# Tuning a minibinder against a DUF3168 domain-containing protein

The target was a DUF3168 domain-containing protein from the Rhizobiaceae, and the sequence used may represent just one domain of it.

Target sequence: MSVSVSLQDLVLDLLKSARAVSDIVNGRIIDGPDEDTTFPFISFGPDDSVRDDAECIPGRRQTMQLDCWSRDQGKLWPCKRLVDAVVGALHEAEGELSVGALASLRVVLARTFLDGDGKTAHGVVQVTATVEEPVE

Starting minibinder, 69 residues: GLVDIVLKSGSYKESVLLDYDPDLSEREFLSVIYDLILTMPRFKNGNVTVEVYDKDGNKKTYELYVDDQ

In silico complex, binder last:
């Protein structure tokens, strides 16, 4: 199991256990949503772990993106509420990874805006984890 | 920490939470915001109003002119 998968599993568990999140999405935290997916929901965005892995650092920095989605007649604030709940669940959260040791988890950027169709609100939450890998 | 920001251009706006170094000067902070705006197609080539909210809800407003060639 990779650090990326271990981090995604932890993030999923944190979101599932946060009442502020679950009250909004009712368990709809989805990998690979389709056009029939019920709003509101959270999806896992592209995994951007392409960092400076060439630097010989004993720890590892892993970044991942979450996408928050709502459709409320072009209104932004329901998506902003979901984004705020996700940030509350993840920013500076503690937890155990199955691979490595979580040193820190931080939300580095969250954006909330209307999508190009003017009907769908989209939240982007970018999270960075610092992970200490065991020495073999 | 996280800072609460609203970016506005015309009728378009985005709500932003940004993790920043609180030791940044105002000029350095605005430079970070400018660079962020350059990644946002809806805010390029024009005046962008930047509203920054503190923890008490007080607002400080800046105007940035963005010219992305």
């Amino acid at each position: 199991m990779s650090v990326s998968v271990s981090l995604q599993d932890l993030v999923l568990d944190l979101l599932k256990s946060a009442r502020a999140v679950s009250d909004i999405v009712n368990g709809r935290i989805i990998d690979g949503p389709d056009e029939d997916t019920t709003f509101p929901f959270i999806s896992f965005g592209p995994d951007d772990s392409v960092r400076d892995d060439a630097e010989c650092i004993p720890g590892r920095r892993q970044t991942m993106q979450l996408d928050c989605w709502s459709r409320d007649q072009g209104k932004l604030w329901p998506c902003k509420r979901l984004v705020d709940a996700v940030v509350g669940a993840l920013h500076e959260a503690e937890g155990e990874l199955s691979v490595g040791a979580l040193a820190s988890l931080r939300v580095v950027l969250a954006r909330t805006f209307l999508d190009g169709d003017g009907k769908t609100a989209h939240g982007v939450v970018q999270v960075t984890a610092t992970v200490e890998e065991p020495v073999e | 920490g996280l800072v609460d920001i609203v970016l506005k251009s015309g009728s378009y706006k985005e709500s932003v939470l940004l993790d920043y170094d609180p030791d940044l000067s105002e000029r350095e902070f605005l430079s970070v915001i400018y660079d962020l705006i350059l990644t946002m197609p809806r805010f390029k080539n024009g005046n962008v109003t930047v509203e920054v909210y503190d923890k008490d809800g007080n607002k400080k407003t800046y105007e940035l002119y963005v010219d992305d060639q």

The site centred on a target strand running from Arg106 to Leu114, with helix residues such as Lys80, Asp84 and Val87 and the loop residue His91 nearby. The binder's second strand paired with the target strand through backbone hydrogen bonds, joining binder Ser15, Leu17 and Asp19 to target Thr112, Ala110 and Val108, respectively.

All structures and binding outcomes here were computed, and none was measured. Each round was compared with the template, the best design up to that point. Mutations always refer to the binder.

## Round 1: p.Glu14Phe

With p.Glu14Phe, predicted affinity fell sharply. Binder Glu14, on the second strand, had formed a salt bridge with target Arg111 and rested against Phe113. The variant could not be placed reliably, so its contacts were unknown. Phenylalanine might seem a good neighbour for another aromatic ring, but it cannot supply the negative charge that complemented Arg111, a likely cause of the loss.

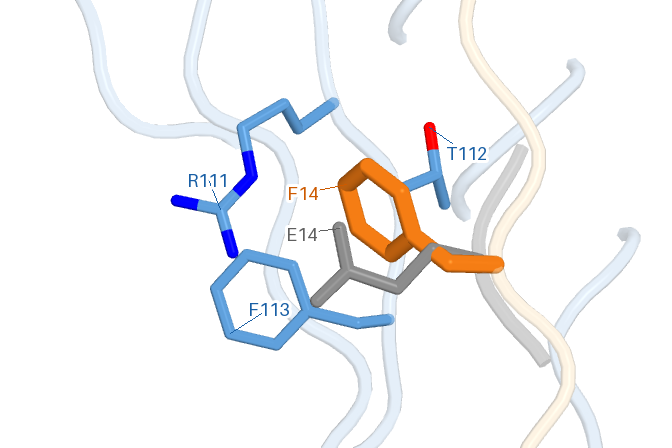
The p.Glu14Phe variant laid onto the earlier pose near target Arg111, Thr112 and Phe113, with the old side chain gray, the new one orange and target residues blue. In every panel, a dashed line is a polar contact in that particular model; the discussion ignores those that don't recur across predictions.

## Round 2: p.Leu17Tyr

The p.Leu17Tyr variant was a poorer predicted binder. Binder Leu17 had nestled against target Val87 and Ala110. Tyrosine kept the contacts with Ala110 and left Val87, instead touching and hydrogen bonding to Lys80 and Asp84. Binder Leu2 also gained contact with target Val107. More contacts did not help, perhaps because this position suited a compact aliphatic group, and hydrogen bonds to charged surface residues must compete with water.

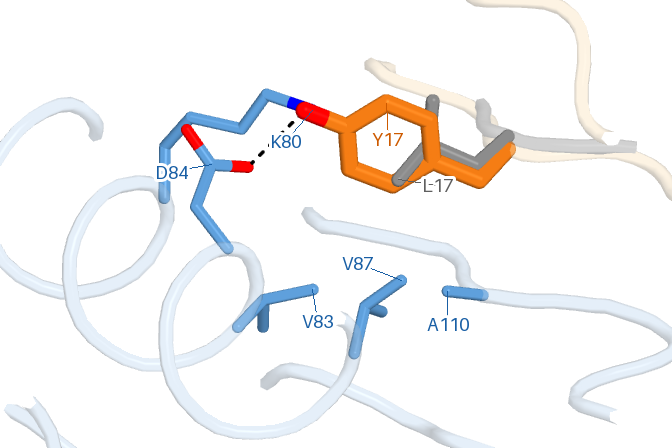
The p.Leu17Tyr mutation with target Lys80, Val83, Asp84, Val87 and Ala110.

## Round 3: p.Leu17Ile

Predicted binding was improved by p.Leu17Ile, and this variant became the template. Isoleucine kept the backbone hydrogen bond and side-chain contact with target Ala110, though leucine's contact with Val87 was absent in this model. The contacts therefore did not explain the gain. Isoleucine branches at its β-carbon and tends to favor strands, so it may have steadied the paired backbone.

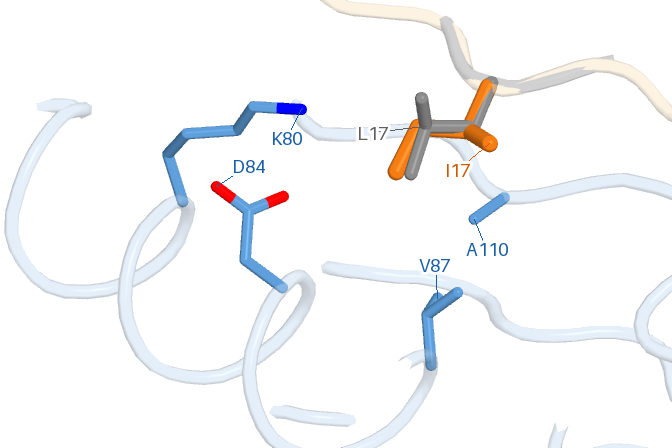
The p.Leu17Ile mutation with target Lys80, Asp84, Val87 and Ala110.

## Round 4: p.Leu2Val

After p.Leu2Val, predicted affinity dropped steeply. Binder Leu2, on the first strand, had leaned against target His91, and the variant had no dependable bound arrangement. Valine is also hydrophobic but is shorter and branches earlier, suggesting that leucine's reach or shape mattered beside the histidine ring.

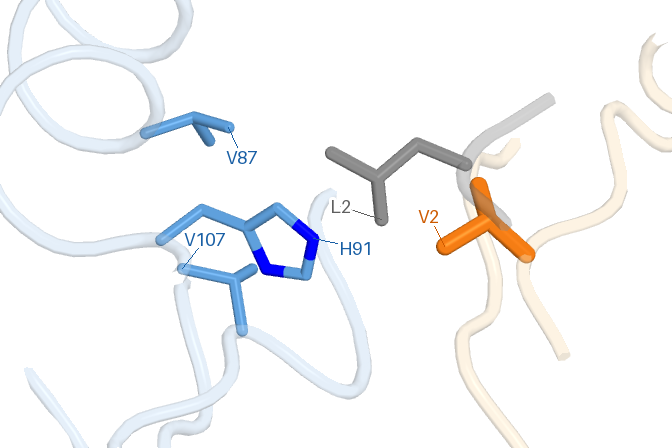
The p.Leu2Val mutation with target Val87, His91 and Val107.

## Round 5: p.Leu18Ile + p.Asp19Val

The combination p.Leu18Ile + p.Asp19Val reduced predicted binding. Binder residue 18 only grazed target Val108 and Leu109, before and after. Its neighbour Asp19 had made a salt bridge with target Arg106 and a backbone hydrogen bond with Val108. Valine lost both, though it still lay against Val108. Binder Asp4 also came close to the similarly charged target Asp84. Looser strand pairing or repulsion could have contributed, but the two mutations could not be separated.

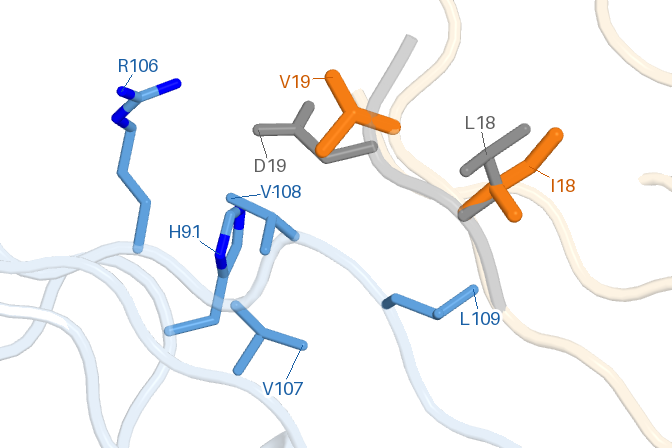
The p.Leu18Ile + p.Asp19Val mutations with target His91 and Arg106 through Leu109.

## Round 6: p.Glu14Ile + p.Val16Met

Carrying p.Glu14Ile + p.Val16Met, the design was a much poorer predicted binder. In the template, binder Glu14 lay against target Arg111 and Phe113 and paired with the arginine's charge, while Val16 only brushed Leu109 and Ala110. The variant's placement was too uncertain to interpret. Losing the glutamate echoed round 1, although methionine may have added to the damage.

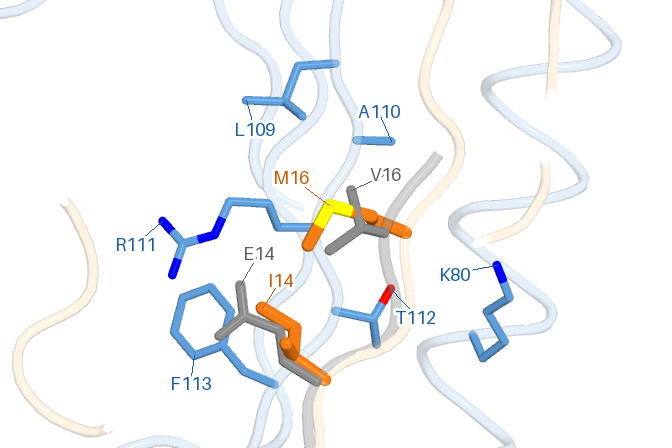
The p.Glu14Ile + p.Val16Met variant laid onto the earlier pose near target Lys80 and Leu109 through Phe113.

## Round 7: p.Lys13Arg

Predicted binding was essentially unchanged by p.Lys13Arg, and the template was kept. Binder Lys13, on the second strand, had no consistent partner, and arginine made only a glancing contact with target Leu76. Exchanging one positive side chain for another at the margin of the site apparently mattered little.

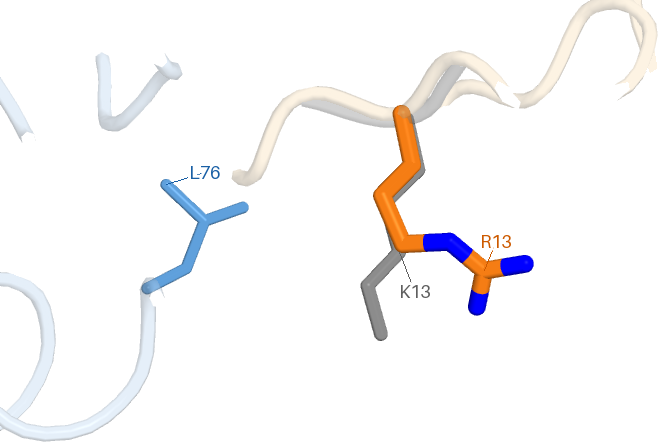
The p.Lys13Arg mutation with target Leu76.

## Round 8: p.Leu18Lys + p.Leu36Arg

Predicted affinity fell a long way with p.Leu18Lys + p.Leu36Arg. Binder Leu36, on the first helix, had made a hydrophobic contact with target Leu109, and Leu18 had lightly touched Val108 and Leu109. No trustworthy complex emerged for the variant. Charged groups are costly to bury beside nonpolar residues, and these might also have disturbed the binder's own fold. Either mutation, or both, could have been responsible.

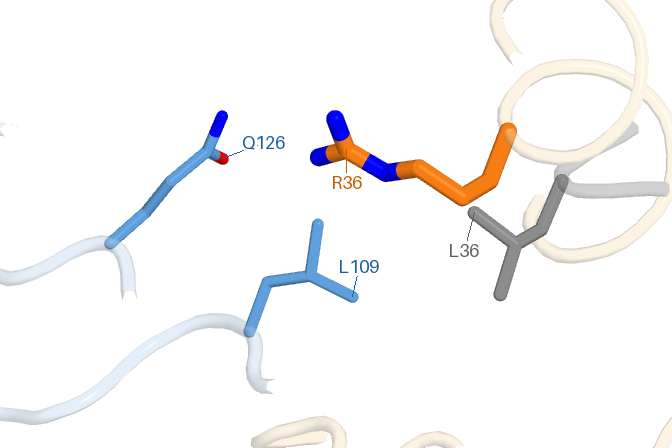
The p.Leu36Arg mutation with target Leu109 and Gln126.

## Round 9: p.Leu2Asp + p.Asp19Ser

The pair p.Leu2Asp + p.Asp19Ser greatly reduced predicted binding. Binder Leu2 had contacted target His91, and Asp19 had engaged Arg106 and Val108, but the model did not settle on a position for the variant. Given round 4, removing the leucine might have been enough, leaving serine's effect unknown.

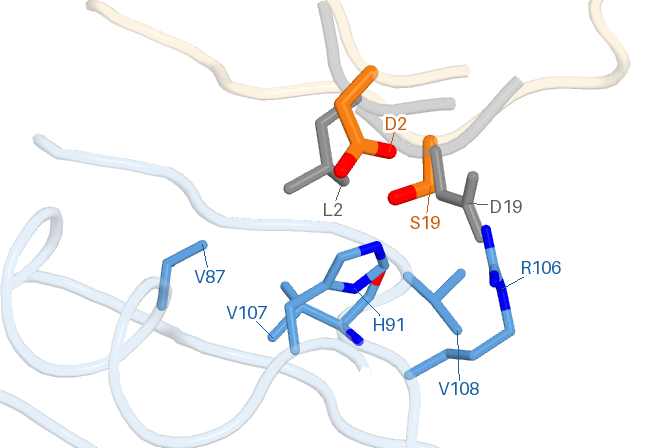
The p.Leu2Asp + p.Asp19Ser variant laid onto the earlier pose near target Val87, His91, Arg106, Val107 and Val108.

## Round 10: p.Asp19Asn

With p.Asp19Asn, predicted affinity stayed about level, and the mutation was not adopted. Asparagine gave up the salt bridge with target Arg106, kept both kinds of contact with Val108, and added a hydrogen bond to the backbone of Val107. The charge thus appeared dispensable when a similarly shaped polar residue preserved the strand pairing, which the round 5 variant had lost here.

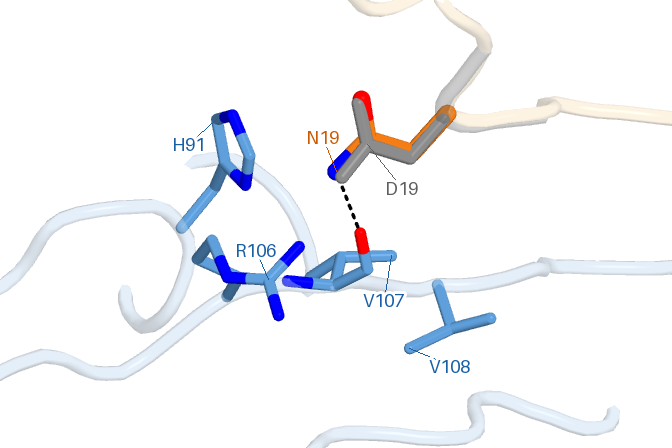
The p.Asp19Asn mutation with target His91, Arg106, Val107 and Val108.

## Round 11: p.Leu2Gly + p.Ile17Val

The p.Leu2Gly + p.Ile17Val design was a far poorer predicted binder. Binder Leu2 and Ile17 had rested against target His91 and Ala110, respectively, and the variant could not be positioned with confidence. Glycine removed one side chain and valine shortened the other, so lost hydrophobic contact was a plausible cause. The result said little about Val17 alone.

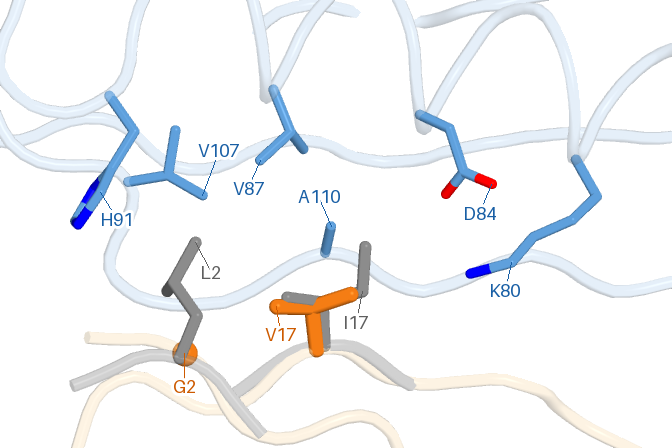
The p.Leu2Gly + p.Ile17Val variant laid onto the earlier pose near target Lys80, Asp84, Val87, His91, Val107 and Ala110.

## Round 12: p.Lys13Arg + p.Glu14Tyr

Under p.Lys13Arg + p.Glu14Tyr, predicted binding was severely reduced. The variant gave no reliable binding geometry. Because Arg13 alone had been neutral in round 7, the evidence pointed to position 14. Tyrosine's hydroxyl can form hydrogen bonds, but it could not reproduce glutamate's salt bridge with target Arg111.

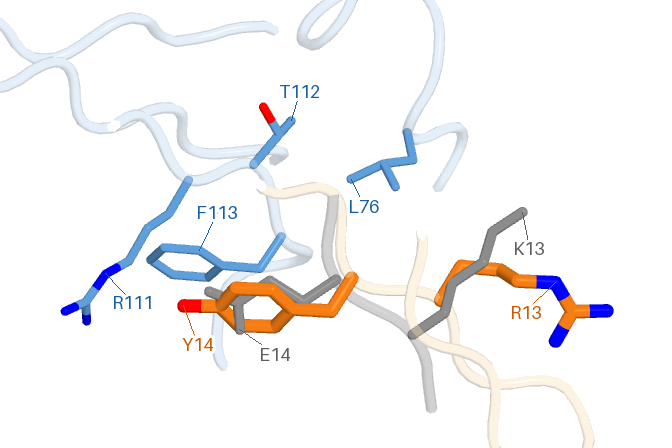
The p.Lys13Arg + p.Glu14Tyr mutations with target Leu76, Arg111, Thr112 and Phe113.

## Round 13: p.Glu14Ala

The single mutation p.Glu14Ala caused a large fall in predicted affinity. Alanine removed both the charge and most of the side chain that had met target Arg111 and Phe113, and the bound position was again uncertain. Since a small residue fared as poorly as the large ones, crowding alone was unlikely to explain the losses here.

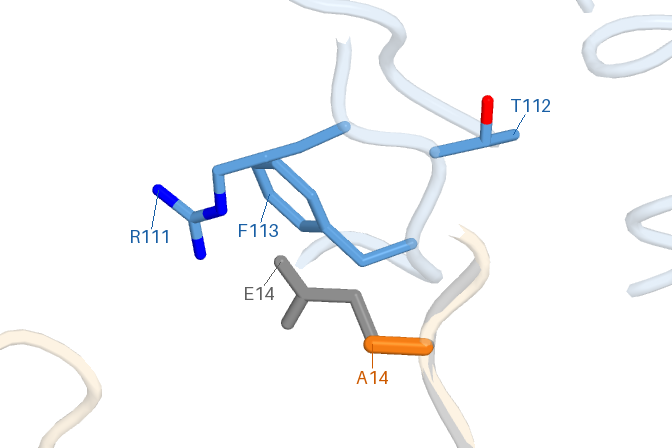
The p.Glu14Ala variant laid onto the earlier pose near target Arg111, Thr112 and Phe113.

## Round 14: p.Glu14Asp

Predicted binding was strongly reduced by p.Glu14Asp. Aspartate still formed the salt bridge with target Arg111 but, being one methylene shorter, no longer lay against Arg111 or Phe113. Charge alone seemed insufficient: the position apparently needed glutamate's length as well.

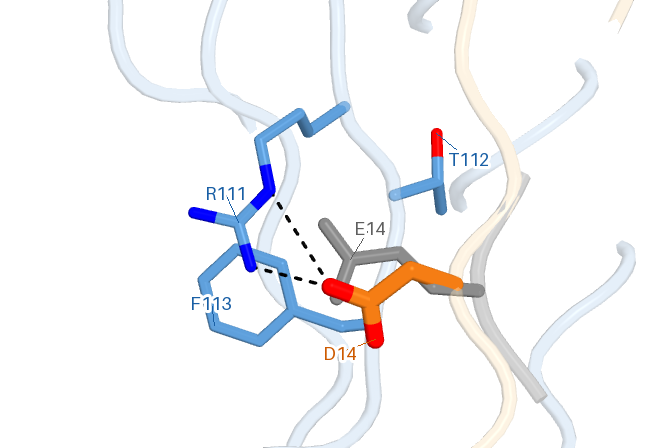
The p.Glu14Asp mutation with target Arg111, Thr112 and Phe113.

## Round 15: p.Leu2Ile + p.Ile17Leu

With p.Leu2Ile + p.Ile17Leu, predicted affinity fell markedly. Binder Ile2 still touched target His91, and Leu17 regained Val87 while keeping its contacts with Ala110, so the contacts offered no explanation. Undoing round 3 probably accounted for part of the loss. The rest may have reflected a poor fit for β-branched residues at position 2, as with valine.

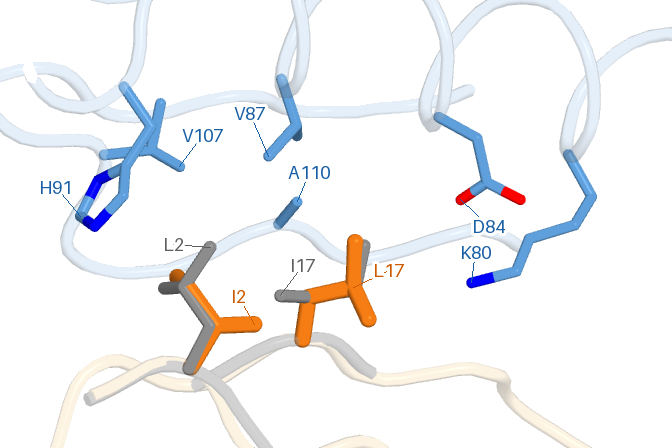
The p.Leu2Ile + p.Ile17Leu mutations with target Lys80, Asp84, Val87, His91, Val107 and Ala110.

## Round 16: p.Met40Ile

The p.Met40Ile variant was a better predicted binder and became the template. In a binder loop, isoleucine lay against target Arg111 just as methionine had. Elsewhere, binder Glu14 lost its nonpolar contact with Arg111, and binder Arg42 lost a hydrogen bond to the backbone of target Leu114. These changes did not account for the gain, though a less flexible side chain may have suited the arginine's aliphatic stem.

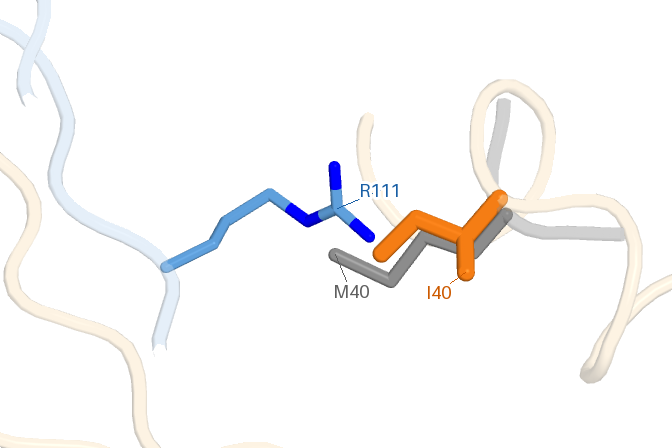
The p.Met40Ile mutation with target Arg111.

## Round 17: p.Lys8Arg + p.Phe29Leu

The mutations p.Lys8Arg + p.Phe29Leu left predicted binding about the same and were not carried forward. Binder positions 8, on the first strand, and 29, on the first helix, had no persistent target contact before or after. The swaps preserved positive charge and hydrophobicity, respectively, which probably made them easy to accommodate.

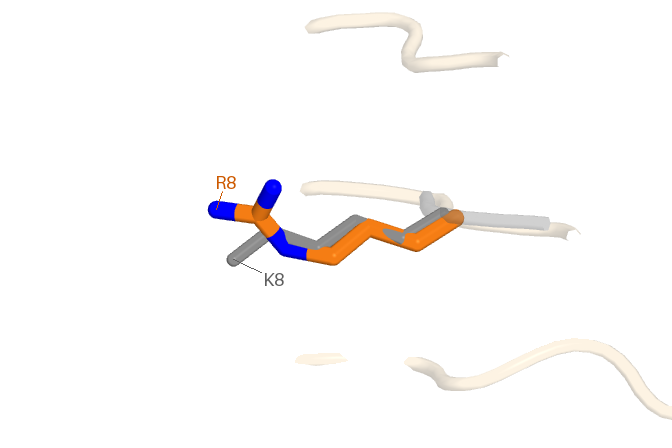
The p.Lys8Arg mutation, with no target residue near enough to draw.

## Round 18: p.Val3Ala + p.Asp67Glu

Predicted affinity rose with p.Val3Ala + p.Asp67Glu, and both were carried forward. Neither binder position 3, on the first strand, nor position 67, in a loop near the C-terminus, engaged the target consistently in either design. Any benefit was presumably indirect and could not be assigned to one mutation.

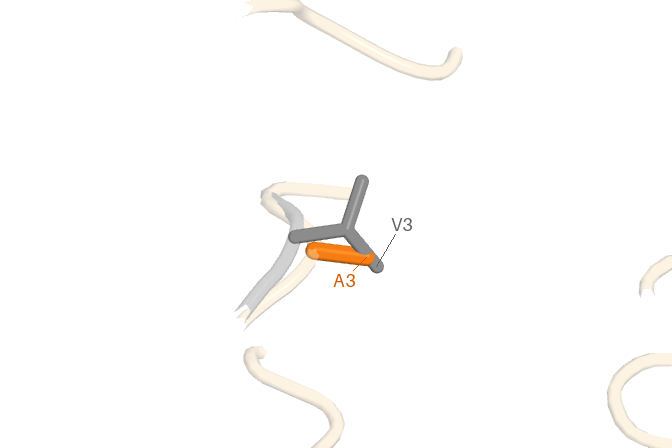
The p.Val3Ala mutation, with no target residue near enough to draw.

## What this target wants from a binder

The best design carried p.Val3Ala + p.Leu17Ile + p.Met40Ile + p.Asp67Glu. It was a far better predicted binder than the starting design, with a confidently modelled interface.

Final sequence: GLADIVLKSGSYKESVILDYDPDLSEREFLSVIYDLILTIPRFKNGNVTVEVYDKDGNKKTYELYVEDQ

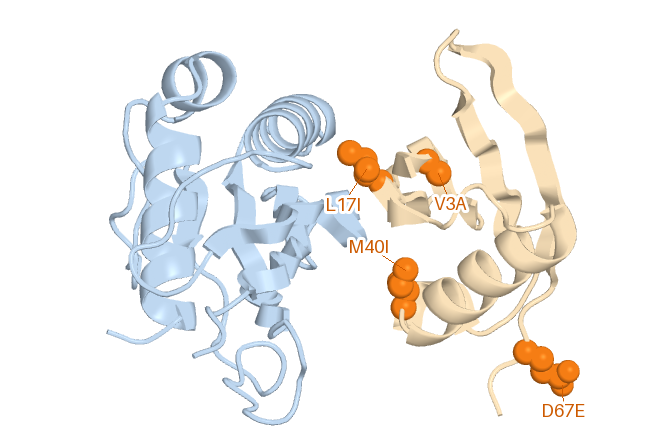
The final complex, with the target pale blue, the binder pale orange and side chains that differ from the start shown as orange spheres.

The predictions favored a binder strand paired with the target's through positions 15, 17 and 19. Along it, they called for glutamate at 14, offering charge to target Arg111 and reach to Phe113, and isoleucine at 17, which met both Val87 and Ala110 in the final model. Position 19 accepted aspartate or asparagine beside Val108.

Around that strand, the predictions favored binder leucine at 2 against target His91 and isoleucine at 40 against Arg111. Binder Leu36 covered target Leu109, while binder Ser15 and Asp4 met target Lys80 through a hydrogen bond and a salt bridge, respectively, although none of these three was tested alone.

The predictions argued against replacing binder Glu14 or Leu2, even with close chemical relatives, against tyrosine at 17, and against putting positive charges at 18 and 36 together. They also gave no reason to choose a design simply because it made more contacts.